Designing an antibody against a phage integrase domain from Alistipes

The binder covers a mostly helical surface of a phage integrase SAM-like domain-containing protein from Alistipes. Aromatic and acidic side chains lie toward one end of this patch, and arginines and lysines toward the other, with loops along its edges.

Target sequence: MGDDCRLLQTFNEYLADFLKRVDKDRAYFTYEDYCLRRRRLAAFLEYEYHVKDIPFKEPKGDFIDKFVVYLSTVKGIASGTIHAGVKKLRLMTYTVYKNGWVSVDPFAGFHVKPTYAERRYLPCNWSSRSS

Starting antibody Fv: VH: DVQLQESGPSLVKPSQTLSLTCSVTGDSVADDYWSWIRKFPGNRLEYMGYVNYSGRTLYNPSLKSRISITRDTSKNQYYLDLNSVTTEDTATYYCANKFDFYWGQGTLVTVSA VL: DIVLTQSPATLSVTPGNSVSLSCRASQSVEDFLHWYQQKSHESPRLLIKYVSQLMSGIPSRFSGSGSGTDFTLSINSVETEDFGMYFCQQTYGIISTFGGGTKLEIK

Here is the predicted structure of the unmutated complex.
Amino acid sequence: MGDDCRLLQTFNEYLADFLKRVDKDRAYFTYEDYCLRRRRLAAFLEYEYHVKDIPFKEPKGDFIDKFVVYLSTVKGIASGTIHAGVKKLRLMTYTVYKNGWVSVDPFAGFHVKPTYAERRYLPCNWSSRSS
Amino acid sequence: DVQLQESGPSLVKPSQTLSLTCSVTGDSVADDYWSWIRKFPGNRLEYMGYVNYSGRTLYNPSLKSRISITRDTSKNQYYLDLNSVTTEDTATYYCANKFDFYWGQGTLVTVSA
Amino acid sequence: DIVLTQSPATLSVTPGNSVSLSCRASQSVEDFLHWYQQKSHESPRLLIKYVSQLMSGIPSRFSGSGSGTDFTLSINSVETEDFGMYFCQQTYGIISTFGGGTKLEIK
């Protein structure tokens, strides 16, 4: 289950669902903010790992540190702005994990809980039937 | 540290185009959402619109297609063009980052014959 | 458009006293309500985002509360540097809007 899920693809599917809820119980401002965070992460994956996406497995321990360095040194973004954006990214990945879209939080580090099996919304592969 | 600095003429004649530049340091115009906001005499603030990382824009309908927001990512700048101005467009114009809520110093543009 | 109505328009206060500024929205903006201070000849300064999140460097005498349509900015023990204009902003709607402002002045 978790091995079949891709990080950025899961965000695409989550954001597509998010957009359908805008003006009901989701704000367009948040949708745009999350799209920005996904885009920056996608650019980093191409820069650092030369890939378009990665498995939703737990990242290596220095993943966030490398992302921060990339934003600072390659994109020229000031430290305060970087840290605010990383907090938003972590909130988005935690929300996807908490709501059962994936079985792990890629930025939780060593504290990945075994499962939210009794509270699953949809497995990641559910979305592949529509793509 | 992030800085946004507006520049352009301080006086524009009615019916002409108001054109302003926002120069950004410490952040990336290519990789974010960048806004223009204006403050009229009497302290009324109006959100004018934004341009984002893909070059897409969203404009306040009140400006009736008079507005254009563009960017030059190689210069790390973005721009405001407001066509067919009248004296009611006299305001202090600010560039701003949409999601991190930081603003430039503002530049007063007076529309007068 | 979502209209934000700030009251009072002018608030006179003796330094050391506490005040509350009101912002009311014409429809729910959930928690997408932010507060700015603007002094003469300066750009707006973000004090509080998302109703109650105090920005770094803003004194703790500032606080925000409310939800939905009714929001309050509170200043405990006003200092002389606090005088100026205060604006609320909503970012819930596709087009952001601002309140008309409250002028905080010395009594």
């Amino acid at each position: 289950m978790g091995d079949d899920c891709r990080l950025l693809q899961t965000f695409n599917e989550y954001l597509a669902d998010f957009l359908k809820r805008v003006d009901k119980d989701r704000a367009y401002f948040t949708y745009e903010d999350y799209c920005l965070r996904r885009r920056r992460l996608a650019a980093f994956l191409e820069y650092e790992y030369h890939v378009k996406d990665i498995p939703f497995k737990e990242p290596k321990g220095d993943f966030i540190d490398k992302f921060v360095v990339y934003l600072s040194t390659v994109k020229g973004i000031a430290s305060g702005t970087i840290h605010a954006g990383v907090k938003k990214l972590r909130l988005m990945t935690y929300t996807v994990y908490k709501n059962g879209w994936v079985s792990v939080d890629p930025f939780a580090g060593f504290h990945v809980k075994p499962t939210y099996a009794e509270r699953r919304y949809l497995p990641c592969n559910w979305s592949s039937r529509s793509s | 540290d992030v800085q946004l600095q507006e520049s352009g003429p301080s006086l524009v004649k009615p019916s002409q185009t108001l054109s302003l530049t926002c120069s950004v340091t410490g952040d990336s115009v290519a990789d974010d959402y960048w806004s223009w906001i204006r403050k009229f005499p009497g302290n009324r603030l109006e959100y004018m619109g934004y341009v984002n990382y893909s070059g897409r824009t969203l404009y306040n309908p009140s400006l009736k297609s008079r507005i254009s927001i563009t960017r030059d990512t190689s210069k790390n700048q973005y721009y405001l063009d407001l066509n067919s101005v009248t004296t009611e467009d006299t305001a202090t114009y600010y560039c701003a980052n949409k999601f991190d809520f930081y603003w430039g110093q503002g530049t007063l543009v007076t529309v007068s014959a | 458009d979502i209209v934000l109505t700030q009251s009072p328009a002018t608030l006179s206060v003796t330094p050391g006293n506490s005040v509350s500024l009101s912002c009311r929205a014409s429809q729910s903006v959930e928690d997408f309500l932010h507060w700015y201070q603007q002094k003469s000849h300066e750009s707006p300064r973000l004090l509080i985002k998302y109703v109650s999140q105090l920005m770094s460097g803003i004194p703790s005498r500032f606080s925000g509360s409310g939800s939905g349509t009714d929001f309050t900015l509170s200043i405990n023990s006003v200092e002389t540097e606090d005088f100026g204009m205060y604006f609320c902003q909503q970012t819930y709607g596709i087009i952001s809007t601002f309140g008309g402002g409250t002028k905080l002045e010395i009594k």

Binder residues are labelled heavy or light, and all others are the target's. Numbering runs sequentially along each chain, without a standard antibody scheme. Every structure and binding effect here is predicted, and none has been measured. Each design is compared with the parent sequence, the best one so far.

Q: Heavy Asp32 forms a salt bridge with target Arg40, and light Thr91 rests against Phe29. Are heavy Asp32→Glu and light Thr91→Gly together a predicted downgrade?

A: Yes, a large one, and no reliable bound structure emerges. The longer acid may fit poorly beside Arg40, or glycine may leave Phe29 unsupported. The parent stays.

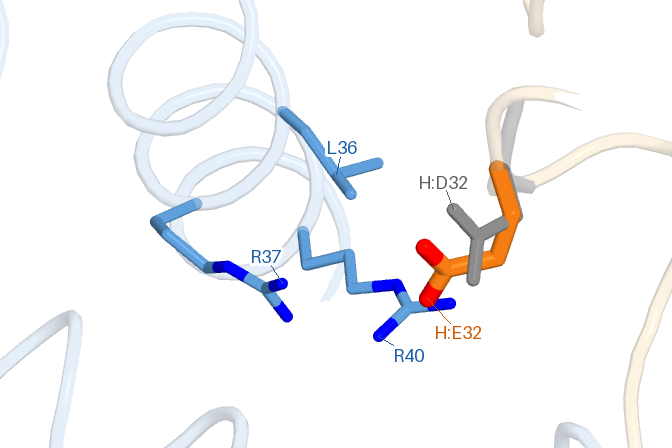
Heavy Asp32→Glu is overlaid on the parent's pose near Leu36, Arg37 and Arg40, with the old side chain gray, the new one orange and target residues blue. These views use one predicted model apiece and draw its polar contacts as dashes; only those that persist from model to model count as bonds in the text.

Q: Heavy Ser28 grazes target Lys75 and Ile77, while heavy Lys98 lies against Phe29 and pairs with Glu32. Is predicted binding weaker or stronger with heavy Ser28→Glu and heavy Lys98→Glu?

A: Far weaker, so both are dropped. The complex cannot be modelled with confidence. Placing an acid opposite target Glu32 plausibly turns attraction into repulsion.

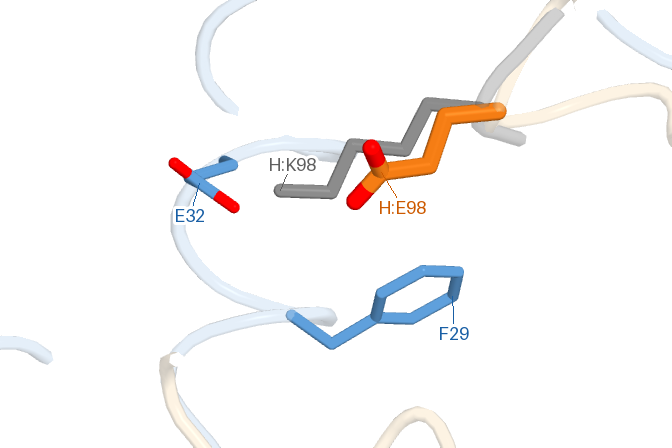
Heavy Lys98→Glu is overlaid on the parent's pose beside target Phe29 and Glu32.

Q: Heavy Lys98 and light Thr91 both touch target Phe29. Claim: heavy Lys98→Tyr with light Thr91→Ser improves predicted binding. Agree or disagree?

A: Disagree; it is about equal, and the parent stays. Both new residues still meet Phe29, but the salt bridge to target Glu32 is gone. Aromatic packing may make up for it.

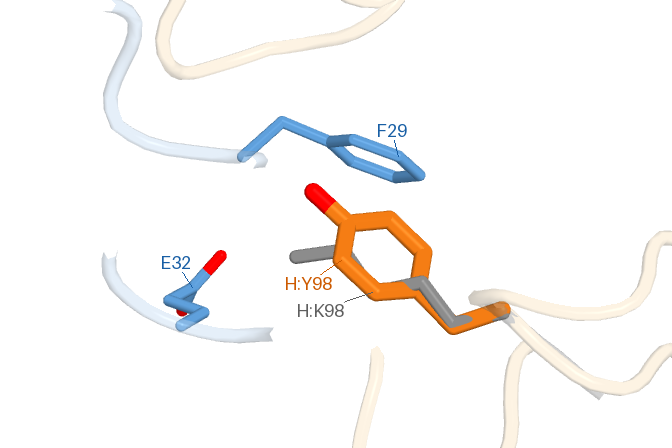
Heavy Lys98→Tyr is shown with target Phe29 and Glu32.

Q: Heavy Phe99 nestles among target Phe29, Glu32, Asp33 and Leu36, and light Phe32 covers Ala27 and Phe29. Should heavy Phe99→Asn with light Phe32→Met count as a predicted downgrade?

A: Yes, a severe one, with no dependable pose. A small polar asparagine probably cannot replace the ring amid those residues, though the methionine may contribute. Neither is kept.

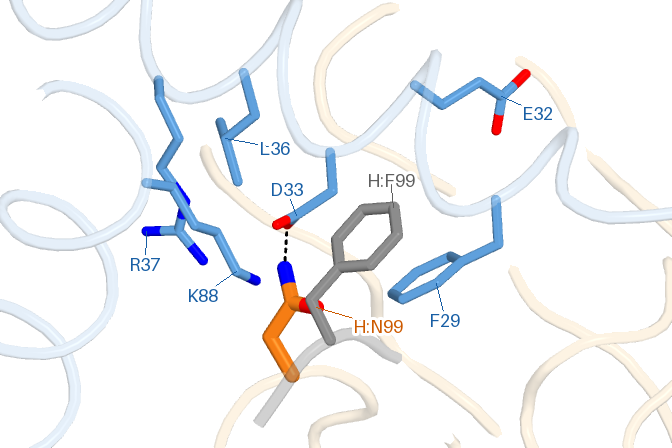
Heavy Phe99→Asn is shown with target Phe29, Glu32, Asp33 and Leu36.

Q: Light Phe32 contacts target Ala27 and Phe29, and light Ile94 leans on Tyr28. Do light Phe32→Lys and light Ile94→Arg weaken or strengthen modelled binding?

A: They strengthen it, and this becomes the parent sequence. Light Arg94 keeps the Tyr28 contact and adds a salt bridge to Asp23, while light Tyr92 gains a hydrogen bond to the Lys24 backbone. Light Lys32 keeps Ala27 but loses Phe29. The new charge pair is a likely benefit, although neither mutation is tested alone.

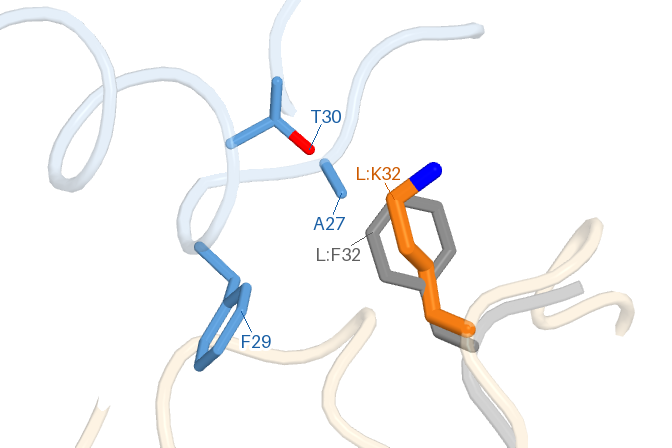
Light Phe32→Lys is shown with target Ala27, Phe29 and Thr30.

Q: Heavy Asp27 now only skims target Arg40, Gly76, Ile77 and Thr81, while heavy Tyr53 lies across Leu36 and Arg39. Claim: heavy Asp27→Ser with heavy Tyr53→Pro makes a better predicted binder. Agree or disagree?

A: Disagree; the two are about level, so the parent remains. Serine brushes Gly76 and Ile77, proline touches Arg39 but not Leu36, and light Tyr92 loses its bond to Lys24. Neither original side chain seems essential here.

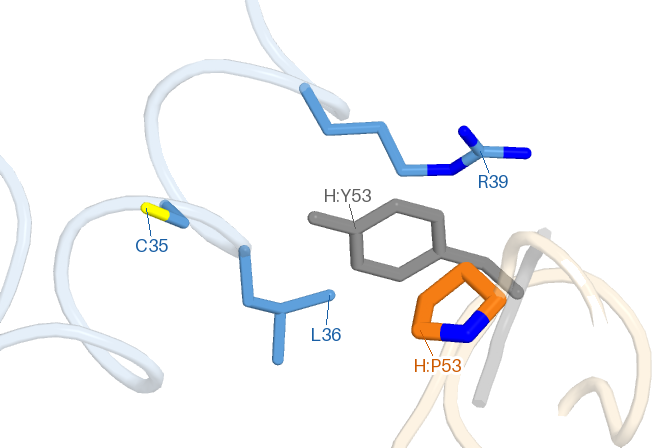
Heavy Tyr53→Pro is shown with target Cys35, Leu36 and Arg39.

Q: Heavy Tyr50 packs against target Glu32 and hydrogen-bonds to it, whereas light Lys49, in the framework, makes no lasting contact. Is heavy Tyr50→His plus light Lys49→Glu a step down in the prediction?

A: Yes, and both are discarded. Histidine preserves the hydrogen bond but loses the packing, perhaps because it is smaller. The glutamate stays clear of the target, so any effect it has would be indirect.

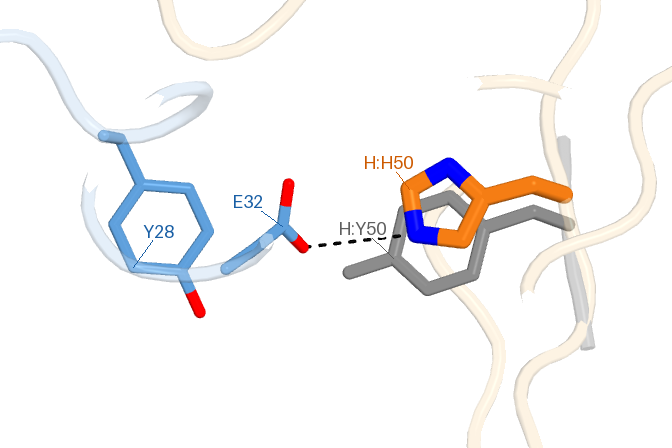
Heavy Tyr50→His is shown with target Tyr28 and Glu32.

Q: Heavy Gly26 makes a backbone-to-backbone hydrogen bond with target Ala78, and light Arg94 engages Asp23 and Tyr28. Is binding expected to be weaker or stronger with heavy Gly26→Tyr and light Arg94→Thr?

A: Weaker, and the parent stands. The backbone bond survives, but threonine loses the Asp23 salt bridge and hardly reaches Tyr28. This suggests that arginine's length and charge are useful here.

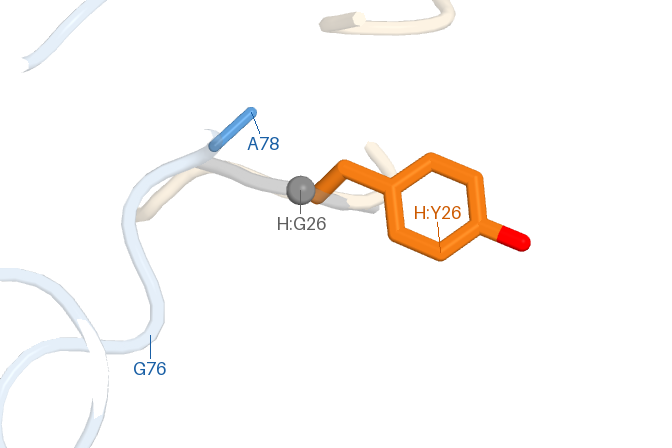
Heavy Gly26→Tyr is shown with target Gly76 and Ala78.

Q: Heavy Lys98 meets target Phe29 and Glu32, and light Tyr50 just brushes Phe29. Claim: heavy Lys98→Phe with light Tyr50→Lys binds better in the model. Agree or disagree?

A: Disagree; it binds worse in the model and is set aside. Phenylalanine touches Phe29 without the salt bridge, and the new lysine finds no steady partner. Nearby contacts rearrange, with heavy Tyr33 bonding to target Glu32 as heavy Tyr50 stops packing there. The earlier tyrosine at heavy 98 also gave up the salt bridge, so that loss alone is an unlikely explanation.

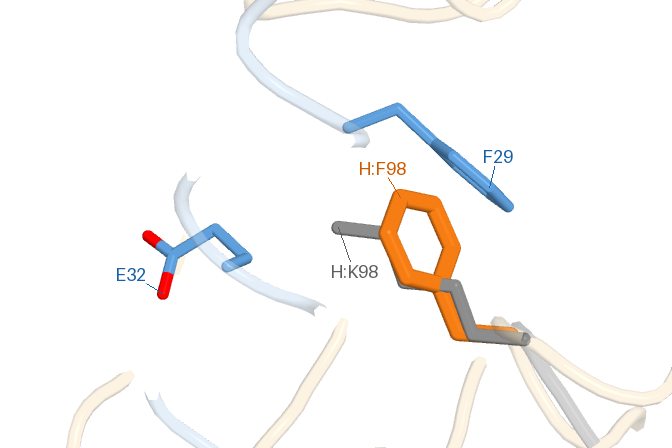
Heavy Lys98→Phe is shown with target Phe29 and Glu32.

Q: Besides its ring contacts, heavy Phe99 now bonds through its backbone to target Lys88, and light Ser56 grazes Tyr116. Would heavy Phe99→His with light Ser56→Arg be a computed downgrade?

A: Yes, by a wide margin, so neither is kept. Histidine adds hydrogen bonds to target Glu32 and the Phe29 backbone but loses Leu36. The arginine makes no stable contact, and heavy Asp31 stops packing against Lys75. Polar bonds seem a poor substitute for nonpolar packing at heavy 99.

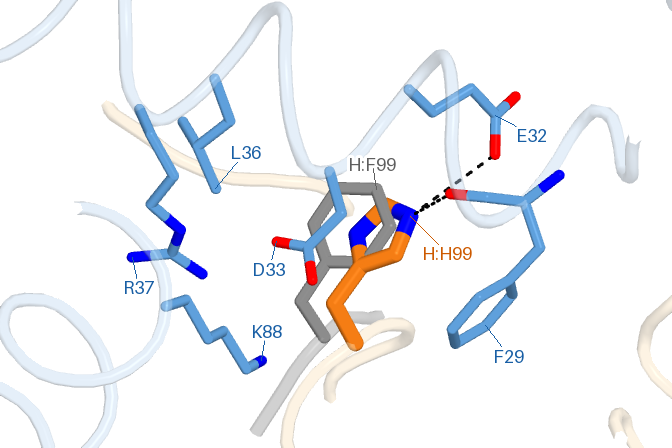
Heavy Phe99→His is shown with target Phe29, Glu32, Asp33, Leu36 and Lys88.

Q: Heavy Tyr53 rests on target Leu36 and Arg39, and light Lys32 on Ala27. Does predicted binding grow weaker or stronger with heavy Tyr53→Asp and light Lys32→Leu?

A: Stronger, giving a new parent sequence. Aspartate keeps Leu36 and takes over the Arg39 salt bridge from heavy Asp31, while heavy Tyr33 gains a hydrogen bond to Arg39. Leucine touches both Ala27 and Phe29. Better matching of charge and of nonpolar surface may outweigh the loss of heavy Tyr50's packing on Glu32 and light Tyr92's bond to Lys24.

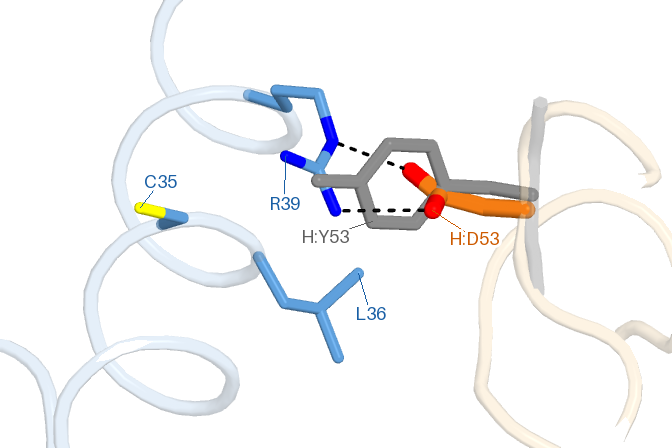
Heavy Tyr53→Asp is shown with target Cys35, Leu36 and Arg39.

Q: Heavy Asp53 pairs with target Arg39, and heavy Phe99 sits between Phe29 and Leu36. Claim: heavy Asp53→Tyr with heavy Phe99→Tyr improves modelled binding. Agree or disagree?

A: Disagree; it is much worse, and the parent is retained. The binder shifts, losing the salt bridge from heavy Asp100 to Lys88. Heavy Tyr53 packs on Leu36 and Arg39 without a charge pair. Like histidine, heavy Tyr99 bonds to target Glu32 and the Phe29 backbone but loses Leu36. Earlier parents tolerated tyrosine at heavy 53, which makes the added hydroxyl at heavy 99 the stronger suspect.

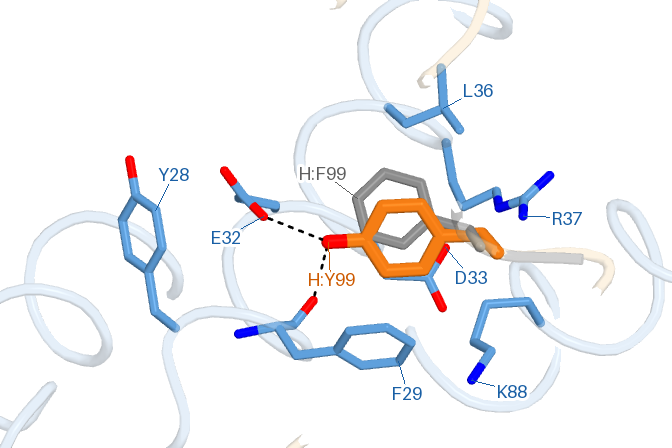
Heavy Phe99→Tyr is shown with target Tyr28, Phe29, Glu32, Asp33, Leu36 and Lys88.

Q: Heavy Ser28 lightly touches target Lys75 and Ile77, and heavy Phe101 presses on Phe29. Are heavy Ser28→Asp and heavy Phe101→Val predicted to be a downgrade?

A: Yes, so the parent is unchanged. Aspartate gains a salt bridge to Lys75 and heavy Tyr50 packs on Glu32 again, but valine no longer reaches Phe29. The lost ring contact probably costs more than the charge pair returns.

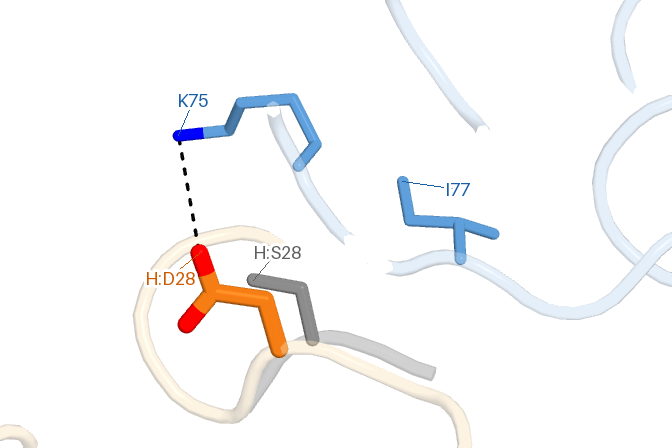
Heavy Ser28→Asp is shown with target Lys75 and Ile77.

Q: Heavy Asp53 contacts target Leu36 and Arg39, and light Thr91 adjoins Phe29. Weaker or stronger in the prediction: the design with heavy Asp53→Ser and light Thr91→Arg?

A: Weaker, and it goes no further. Serine trades the Arg39 salt bridge for a backbone hydrogen bond, and heavy Tyr33 lets go of Arg39. Light Arg91 touches Phe29 while heavy Phe101 loses it, possibly through crowding. New contacts from light Tyr92 to Arg26 and Tyr28 apparently do not compensate.

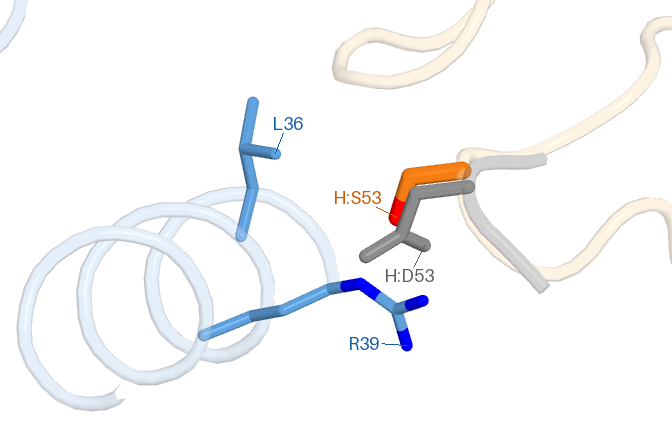
Heavy Asp53→Ser is shown with target Leu36 and Arg39.

Q: Heavy Tyr33 packs against target Glu32 and Leu36 and bonds to Arg39, while light Tyr92 rests on Ala27. Claim: heavy Tyr33→Phe with light Tyr92→Val is expected to bind better. Agree or disagree?

A: Disagree; it comes out about the same, and the parent stays. Phenylalanine keeps the packing without the hydrogen bond, and valine loses Ala27. Both lost contacts appear dispensable.

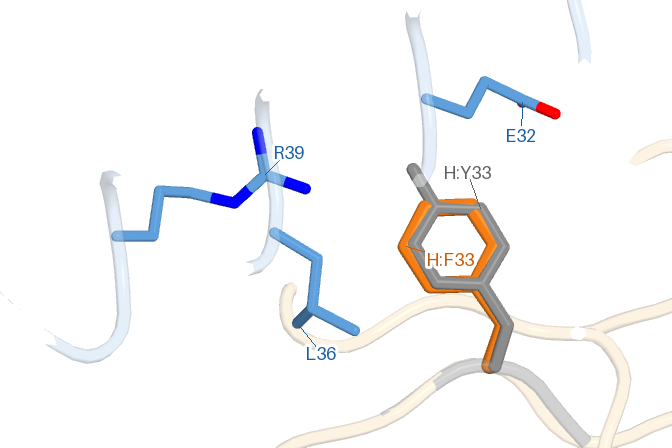
Heavy Tyr33→Phe is shown with target Glu32, Leu36 and Arg39.

Q: Heavy Asp31 packs and pairs with target Lys75 and makes a backbone hydrogen bond to Arg40. Heavy Lys98 meets Phe29 and Glu32. Is heavy Asp31→Glu with heavy Lys98→Tyr a predicted downgrade?

A: No, an upgrade, and it becomes the parent sequence. Glutamate keeps the old contacts and also reaches Ile77, while tyrosine keeps Phe29 without the salt bridge. The pose shifts: heavy Asp27 replaces heavy Gly26 at Ala78, heavy Tyr33 replaces heavy Tyr50 in bonding to Glu32, and heavy Phe99 loses its bond to Lys88. The longer acid may help, but the credit belongs to the pair.

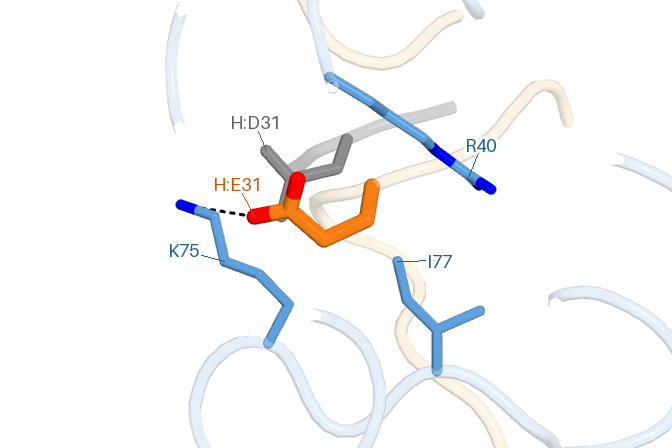
Heavy Asp31→Glu is shown with target Arg40, Lys75 and Ile77.

Q: Heavy Asp32 still pairs with target Arg40, and light Ser56 has no steady contact. Is computed binding weaker or stronger with heavy Asp32→Tyr and light Ser56→Phe?

A: Weaker, so neither is adopted. Tyrosine spreads over Leu36, Arg40 and Thr81 but forfeits the salt bridge, and phenylalanine only grazes Tyr116. Heavy Asp100 loses Thr81 and light Tyr50 loses its bond to Lys88. Together with the earlier glutamate, this suggests the site suits a short acid.

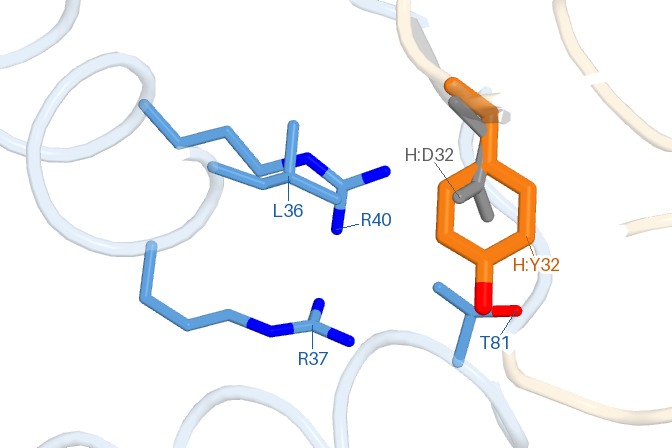
Heavy Asp32→Tyr is shown with target Leu36, Arg37, Arg40 and Thr81.

The best design carries heavy Asp31→Glu, Tyr53→Asp and Lys98→Tyr, with light Phe32→Leu and Ile94→Arg. It is predicted to bind far better than the start, with a confidently modelled interface.

Final sequence: VH: DVQLQESGPSLVKPSQTLSLTCSVTGDSVAEDYWSWIRKFPGNRLEYMGYVNDSGRTLYNPSLKSRISITRDTSKNQYYLDLNSVTTEDTATYYCANYFDFYWGQGTLVTVSA VL: DIVLTQSPATLSVTPGNSVSLSCRASQSVEDLLHWYQQKSHESPRLLIKYVSQLMSGIPSRFSGSGSGTDFTLSINSVETEDFGMYFCQQTYGRISTFGGGTKLEIK

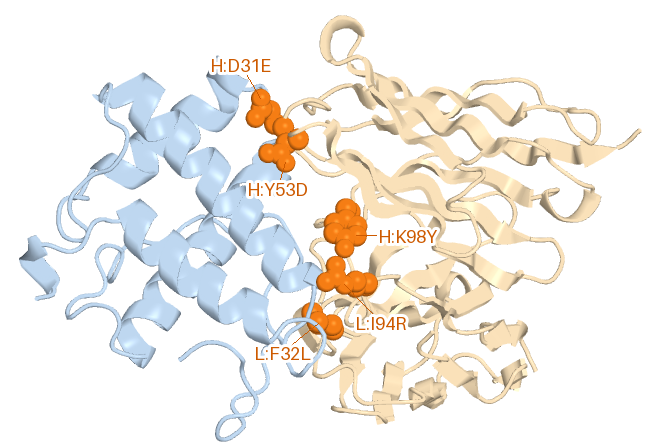
The final complex shows the target in pale blue and the binder in pale orange, with side chains that differ from the start as orange spheres.

The predictions favor nonpolar packing around target Phe29 and Leu36, above all from phenylalanine at heavy 99, supported by rings at heavy 33, 98 and 101. Around that core they favor complementary charges: aspartate at heavy 32 for Arg40, aspartate at heavy 53 for Arg39, glutamate at heavy 31 for Lys75 and Ile77, and arginine at light 94 for Asp23 and Tyr28.

Because mutations come in pairs, these preferences are inferences. The predictions argue against more polar side chains at heavy 99, an acid at heavy 98 facing target Glu32, a smaller residue at heavy 101, and either glycine or arginine at light 91. They give little reason to trade the core packing or the short acid at Arg40 for extra contacts elsewhere.